# Gripping a strand lined with charge and grease: an antibody against a BppU domain

How does an antibody hold a surface where charged and oily side chains sit side by side? The target here, a BppU N-terminal domain-containing protein from Streptosporangiaceae, presents a strand that mixes arginines with leucines and a tryptophan, close to its N-terminal loop. A binder that covers this site displaces water from both kinds of side chain, and from polar backbone too.

All structures and binding outcomes described here come from computation, and none was measured in a lab.

The target sequence: MAGIYRLKIDQGSTVKRALRWLRNGVPVDLTGAKARMEIRTSAGGTLLHRLDTINGGLVLGGTDGTIQILIPAAASTAWGTLQGVYDLEVIFPDETVTRLIQGTVAISAEVTTGE

The starting antibody Fv: VH: QVQLVQSGAEVKKPGSSVKVSCKASGGSFSNDGVGWVRQAPGQGLEWVGSVIIIRDKPNYARKFQGRVTITADKSSNIAYMELTSLRFEDTAVYYCARLIAPDIQFLDGGLQYRMDVWGQGTTVTVSS VL: QSALTQPPSASGSPGQSVTISCTGTYNDVDDYEVVSWYQQHAGKVPKLMIFENHKRPSGVPDRFSGSKSGNTASLTVSGLQAEDEADYYCSSNEDKGGSFVFGGGTKLTVL

A model of the two together, with the target as the first chain:
């Protein structure tokens, strides 16, 4: 069952988060795996942002079991909501798909606007 | 199955120190930490602090900062909690517990462990 | 300093469900923190019942369930039995420094 974690985002700021996936205290080997994560207004709602191992929004750390979540500042500036939901899925080379984490996204509105 | 066996009850005077031991048997602390929790008579559980054995990294509740030292010896599977400058309100049962890491660890997050195995408790009585 | 607030008591009759809340006063429960629940019978050592918000250790009956929504975690005991009478504590991380904190405890009485 996926872990439930709240993600906090300051609108218009770069987000860098890192996590490690462990099993019995041992890092899970992510070599050759892919990952994807969508942030939406609600389950089945409007897509706010997509991250994956192809677009560089998710960076996997191989045998270290790490996953970096990278959201550029420009992505959140255009969001029309202060709350969303997400999940993060890992796809292994054998095509096994694991939903690793899911939860809500809390978005703090930016006060300073502009370029 | 891992069991945690603690040292026996202690009666101490105010201003003195106590050192409680916690020995793991049937397993080890190797990738896990040891946490310490106390319970004063008729009161709830109170976190004292921990050490992550493989990293030798202690973490103490702010209330006990400067008065507590938590150590562990991986080779003997014994952990210790030493509390100094004892006060009457330090009268409590002191438990050790094995810490287990979660499956997901945020690298910028705080301590996110659970306590799955508990020692039997050590009663520390501070009286004049 | 952050605290976890639990009701001091809860009660139910055999066969009913009871839910015990655990609310962070400083968003302790919201900030990537996991909540665990511990059961303590009178004179006994605490026992882990729920970890990582909703997971049960092996040997814990499935009538014990946990959930988390916003800054509130909940322990639900369904099909209440006499042996469920105990004190229940939630725990989580403090948002500053990553230290642990326990709720004040809830005495569950089976009527």
């Amino acid at each position: 069952m996926a872990g439930i974690y709240r993600l906090k985002i300051d609108q218009g700021s770069t987000v860098k988060r890192a996590l490690r996936w462990l099993r019995n205290g041992v890092p899970v080997d992510l070599t050759g795996a892919k990952a994807r994560m969508e942030i939406r207004t609600s389950a089945g709602g409007t897509l706010l942002h997509r991250l994956d191992t192809i677009n560089g929004g998710l960076v996997l750390g191989g045998t270290d079991g790490t996953i970096q979540i990278l959201i550029p500042a420009a992505a959140s500036t255009a969001w029309g909501t202060l709350q969303g939901v997400y999940d993060l899925e890992v796809i292994f080379p054998d095509e096994t798909v694991t939903r690793l984490i899911q939860g809500t996204v809390a978005i703090s509105a930016e006060v300073t606007t502009g370029e | 199955q891992v069991q945690l066996v603690q040292s026996g009850a202690e009666v101490k005077k105010p201003g003195s120190s106590v050192k409680v031991s916690c020995k793991a048997s049937g397993g080890s602390f190797s990738n896990d930490g040891v946490g310490w929790v106390r319970q004063a008579p008729g009161q709830g559980l109170e976190w004292v602090g921990s050490v992550i054995i493989i990293r030798d990294k202690p973490n103490y509740a702010r209330k006990f900062q400067g008065r507590v030292t938590i150590t562990a010896d991986k080779s003997s599977n014994i952990a210790y909690m030493e509390l100094t400058s004892l006060r009457f309100e330090d009268t409590a049962v002191y438990y050790c517990a094995r810490l287990i890491a979660p499956d997901i660890q945020f690298l910028d997050g705080g301590l996110q462990y659970r306590m799955d195995v508990w020692g039997q408790g050590t009663t520390v009585t501070v009286s004049s | 300093q952050s605290a976890l607030t639990q009701p001091p008591s809860a009660s139910g009759s055999p066969g009913q469900s009871v839910t015990i809340s655990c609310t962070g006063t400083y968003n302790d429960v919201d900030d990537y923190e996991v909540v665990s629940w511990y059961q303590q019978h009178a004179g006994k050592v605490p026992k882990l019942m729920i970890f990582e918000n909703h997971k049960r250790p092996s040997g814990v009956p499935d009538r014990f369930s946990g959930s988390k929504s916003g800054n509130t975690a909940s322990l639900t005991v369904s099909g209440l039995q006499a042996e469920d009478e105990a004190d229940y504590y939630c725990s989580s991380n403090e948002d500053k420094g990553g230290s642990f904190v326990f709720g004040g405890g809830t005495k569950l009485t089976v009527l």

Heavy-chain residues carry the prefix H:, light-chain residues carry L:, and target residues have no prefix. Numbering runs sequentially along each chain instead of following an antibody scheme. Each trial edits the incumbent, the best design so far, and is compared with it.

At the start, CDR-H3 lies along the target strand, making backbone hydrogen bonds with A18, R20 and L22. The light chain reaches M1, Y5, R6 and R17.

## The charged rim and the approach to the strand

The first trial, H:D108V, leaves predicted affinity about where it was. This CDR-H3 aspartate forms a salt bridge with R17, which valine only grazes, and L:H54 also loses its contact with M1. The salt bridge may be worth little on balance, since pairing charges means giving up some of their hydration. The starting design remains the incumbent.

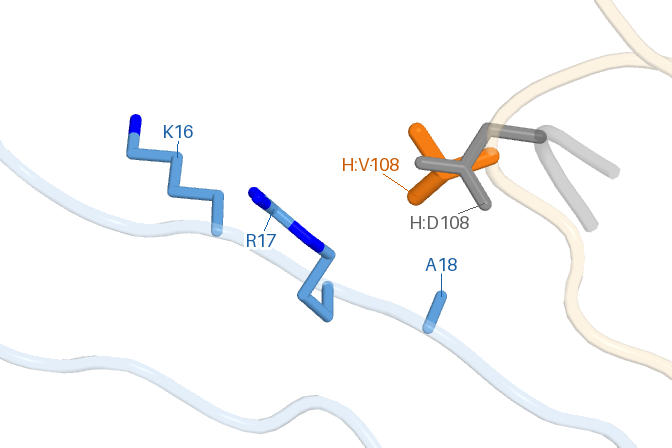
H:D108V beside K16, R17 and A18, with the old side chain in gray, the new one in orange and target residues in blue. Only one of the repeated predictions is pictured each time, with dashes for its possible hydrogen bonds; the discussion ignores those that don't recur across predictions.

Together, H:A101W and L:D31Q rank worse. The alanine brushes L22, while the much larger tryptophan finds no lasting contact, and neither residue at L:31 engages the target. The contacts do not explain the loss, and both edits are dropped.

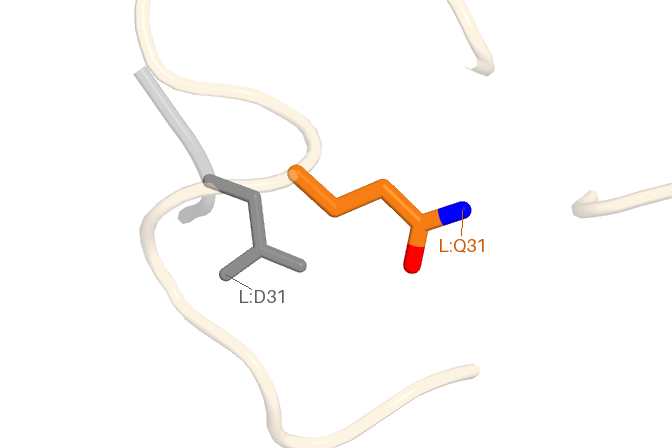
L:D31Q, with the old binder laid onto the new pose and no target residue near enough to draw.

With L:D30Y in CDR-L1, the design ranks about the same. A salt bridge to R6 gives way to tyrosine packing against R17, apparently an even trade. The incumbent stays.

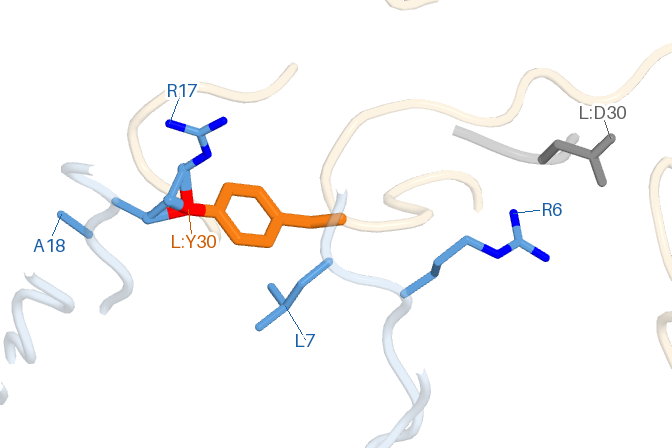
L:D30Y near R6, L7, R17 and A18, with the old binder laid onto the new pose.

Next comes H:P102A, and predicted affinity rises sharply. Proline and alanine both merely skim L22, so direct contact does not explain the gain. Removing the proline ring may let CDR-H3 settle more comfortably just before it pairs with the strand. Elsewhere, L:D30 gains a salt bridge with R17. This design becomes the incumbent.

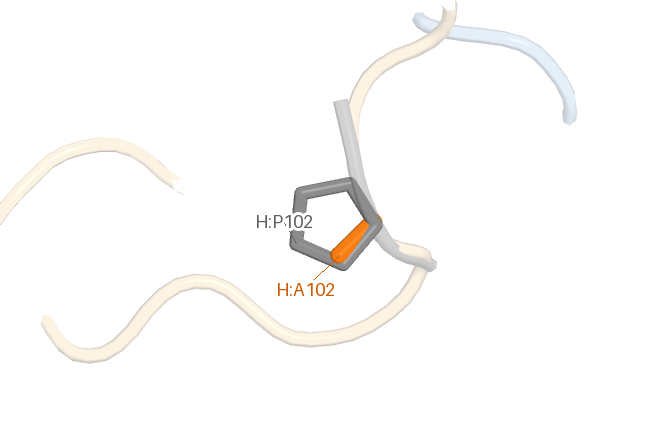
H:P102A, with no target residue close enough to draw.

Adding H:I100R and L:E94K gives a design that is predicted to bind better. Neither new side chain holds the target steadily, and the isoleucine's faint contact with N24 disappears. In CDR-L2, however, L:N53 gains a hydrogen bond to the backbone of I4. The benefit seems indirect and cannot be assigned to either edit alone. Both are carried forward with H:P102A.

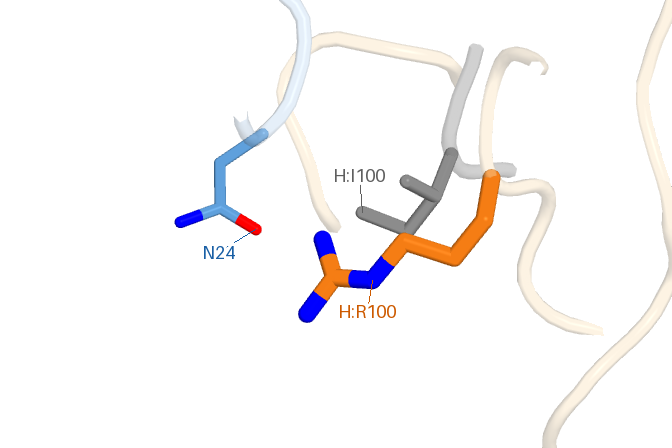
H:I100R, shown with the target's N24.

## CDR-H3 along the strand

The pair H:Q105L and L:D31V ranks far worse and is discarded. Leucine preserves the glutamine's backbone hydrogen bond with R20 and its packing against L22. The visible losses are in the light chain: L:D31 rests against R6 in the incumbent, and valine does not. Contacts from L:V34 to Y5, L:N53 to I4 and L:H54 to A2 also go. Either edit could be responsible.

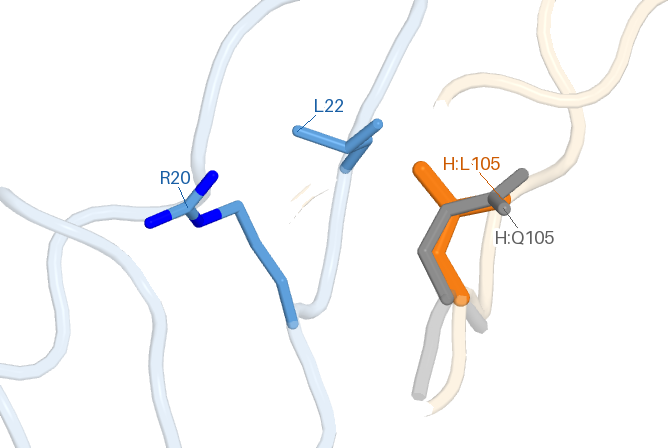
H:Q105L beside R20 and L22.

Predicted affinity falls steeply with H:I104F. Isoleucine nestles among Y5, L19, W21, L100 and I101, a hydrophobic cluster drawn from distant parts of the target sequence. Phenylalanine keeps Y5, L100 and I101 but loses L19 and W21. A flat, rigid ring probably fits this space less well than a compact, branched side chain, so the isoleucine stays.

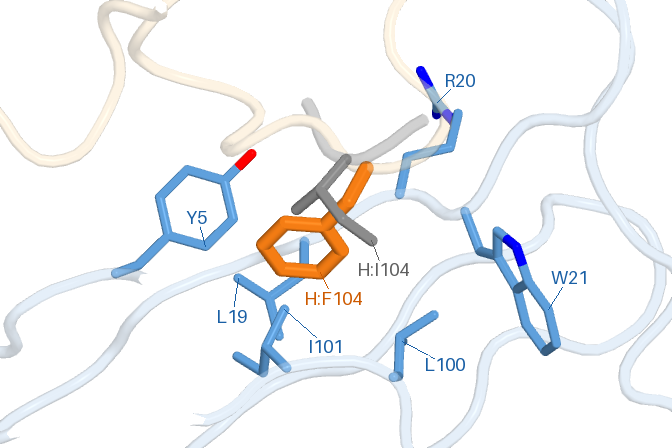
H:I104F among Y5, L19, R20, W21, L100 and I101.

Combining H:L107W with L:H54T also causes a large decrease in predicted affinity. Leucine lies across A18, L19 and R20. Tryptophan keeps the backbone bond with A18 but trades L19 for T66. In CDR-L2, threonine gives up the histidine's packing against M1 and I4 and its hydrogen bond to the A2 backbone. Other contacts rearrange, including new ones to R6, without making up the difference. The effects of the two edits cannot be separated, and neither is kept.

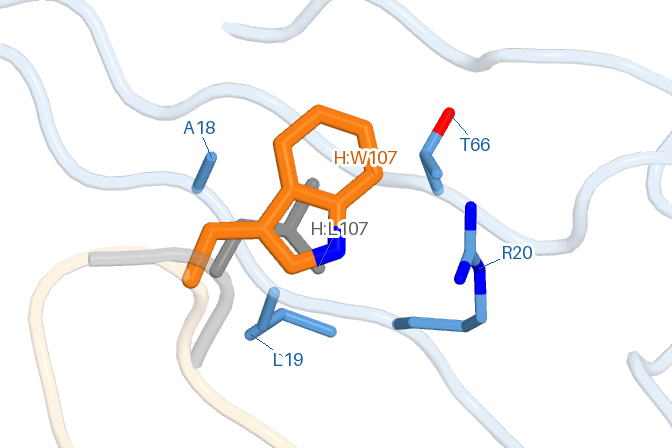
H:L107W with A18, L19, R20 and T66.

On its own, H:L107Y ranks worse. The backbone bond survives again, but tyrosine packs only against A18. Both aromatic replacements lose L19, which suggests that leucine's shape is better suited to lying along this stretch. The incumbent keeps it.

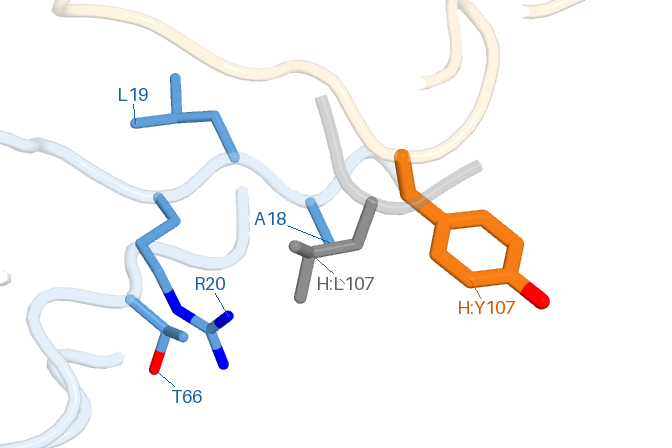
H:L107Y with A18, L19, R20 and T66.

## The N-terminal segment and the neighbouring strand

The charge reversal L:K55D is predicted to bind far worse and is set aside. This CDR-L2 lysine lies against M1 and hydrogen-bonds to its backbone, whereas aspartate hardly reaches it. Lysine offers a long hydrocarbon stem and a hydrogen-bond donor, so the loss could reflect reach as well as charge. H:F106 also loses the packing against R17 that it has in the incumbent.

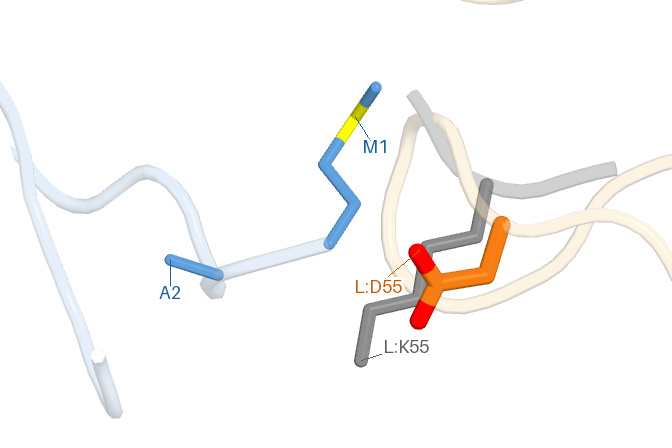
L:K55D beside M1 and A2.

Back in CDR-H3, predicted affinity decreases with H:D103P. The backbone hydrogen bond with L22 persists, but H:F106 parts from R17, L:V34 from Y5 and L:N53 from I4. Proline restricts the backbone and may thereby shift how the whole antibody sits. The aspartate stays.

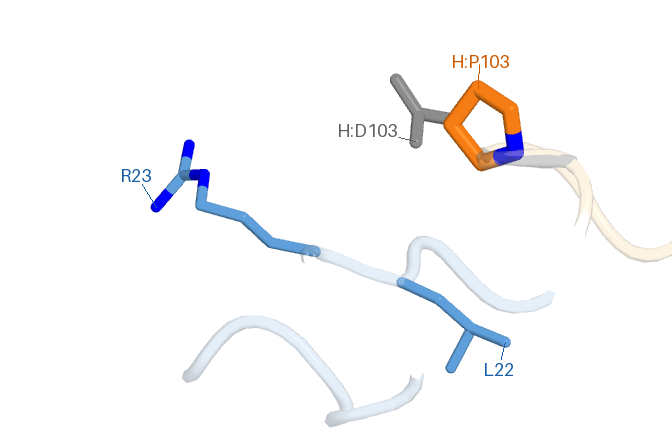
H:D103P next to L22 and R23.

A trial of H:F106I with L:D31S ranks far worse, leaving the incumbent in place. Phenylalanine spans Y5, R17 and L19, while isoleucine retains only Y5. Serine loses the aspartate's contact with R6, and the salt bridge from H:D108 to R17 breaks. Lost ring packing is a plausible cause, though this pair of edits does not isolate it.

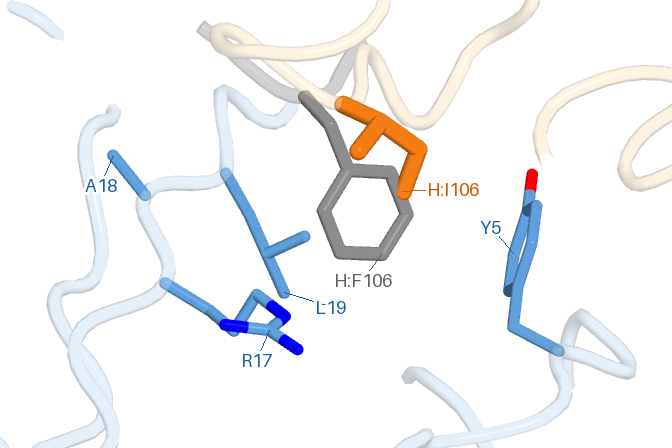
H:F106I with Y5, R17, A18 and L19.

After L:D28S, predicted affinity is essentially unchanged. The backbone of this CDR-L1 aspartate hydrogen-bonds to K8, and serine makes no stable contact. That bond appears dispensable, but the edit brings no gain and is not adopted.

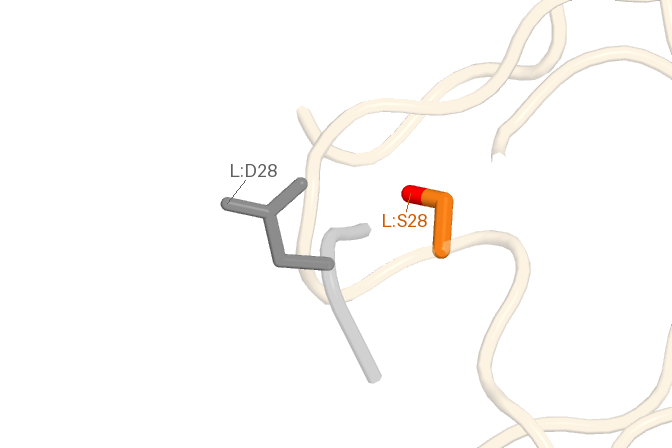
L:D28S, with the old binder laid onto the new pose and no target residue within drawing range.

The design carrying H:Q105N and L:N53L is predicted to bind worse. Asparagine keeps the backbone bond with R20 but, being shorter than glutamine, seems unable to reach L22. Leucine has no polar side-chain group to replace the bond from L:N53 to I4. A new hydrogen bond from the H:I104 backbone to Y5 does not compensate. Either loss could matter, and both edits are dropped.

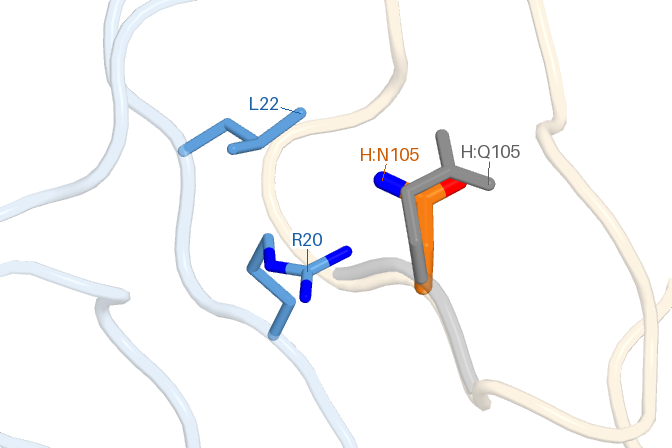
H:Q105N beside R20 and L22.

With L:H54N, predicted affinity falls a long way. Asparagine still touches M1 and bonds to the A2 backbone, but it no longer packs against I4. L:K55 also loses its packing against M1, and H:F106 against R17. The earlier threonine variant lost I4 too, so the histidine ring may supply a packing surface that smaller polar residues lack. Histidine is retained.

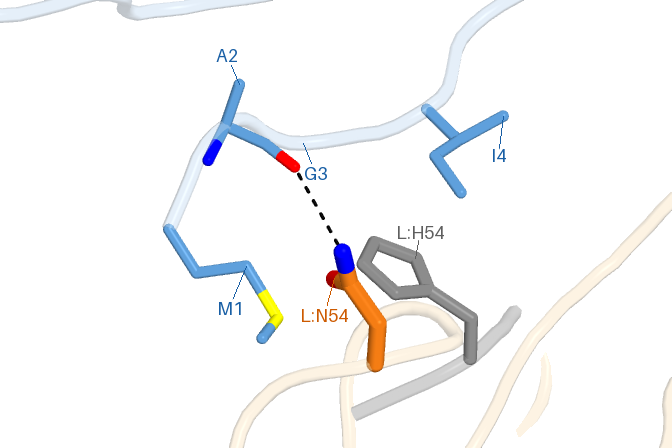
L:H54N along M1, A2, G3 and I4.

The edit H:F106M ranks far worse and is rejected. Methionine holds Y5 and L19 but misses R17, as isoleucine did. An aromatic face can lie against an arginine while also covering hydrophobic neighbours, which may be why a flexible, oily chain is a poor substitute.

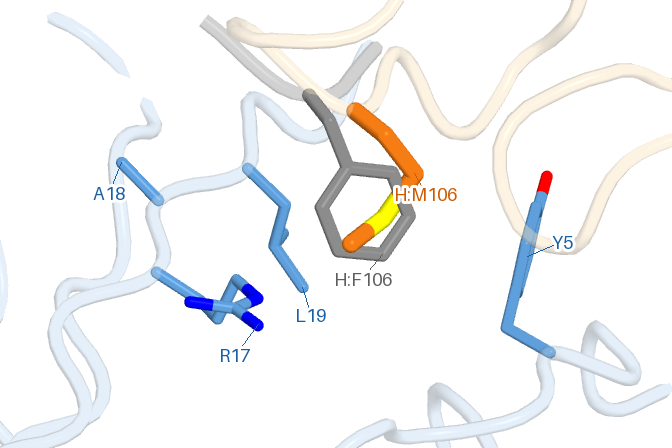
H:F106M with Y5, R17, A18 and L19.

## What this target wants

The best design overall carries H:I100R, H:P102A and L:E94K. It ranks far better than the start, and its interface is predicted with confidence.

Its sequence: VH: QVQLVQSGAEVKKPGSSVKVSCKASGGSFSNDGVGWVRQAPGQGLEWVGSVIIIRDKPNYARKFQGRVTITADKSSNIAYMELTSLRFEDTAVYYCARLRAADIQFLDGGLQYRMDVWGQGTTVTVSS VL: QSALTQPPSASGSPGQSVTISCTGTYNDVDDYEVVSWYQQHAGKVPKLMIFENHKRPSGVPDRFSGSKSGNTASLTVSGLQAEDEADYYCSSNKDKGGSFVFGGGTKLTVL

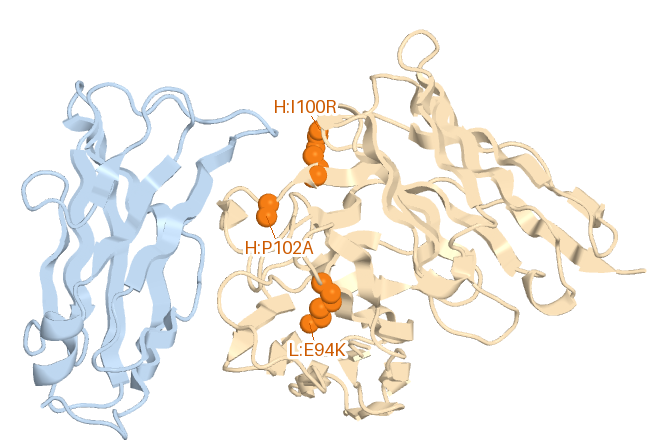
The whole final complex, with the target in pale blue, the binder in pale orange and the side chains that differ from the start as orange spheres.

The predictions favor a CDR-H3 that pairs its backbone with the target strand through H:D103, H:Q105 and H:L107. Its side chains need particular shapes: a compact, branched isoleucine at H:104 for the hydrophobic cluster, an aromatic ring at H:106 across Y5, R17 and L19, and leucine at H:107. At the target's N-terminus, they favor the histidine ring at L:54 and the long, positive lysine at L:55.

Just outside this core, alanine is preferred to proline at H:102, and H:R100 with L:K94 helps as a pair, apparently indirectly. The polar contacts of H:D108, L:D30 and L:D28 look negotiable in the designs where they were tested. The predictions argue against aromatic rings at H:104 or H:107, proline at H:103, a non-aromatic residue at H:106, and smaller side chains at L:54 or L:55.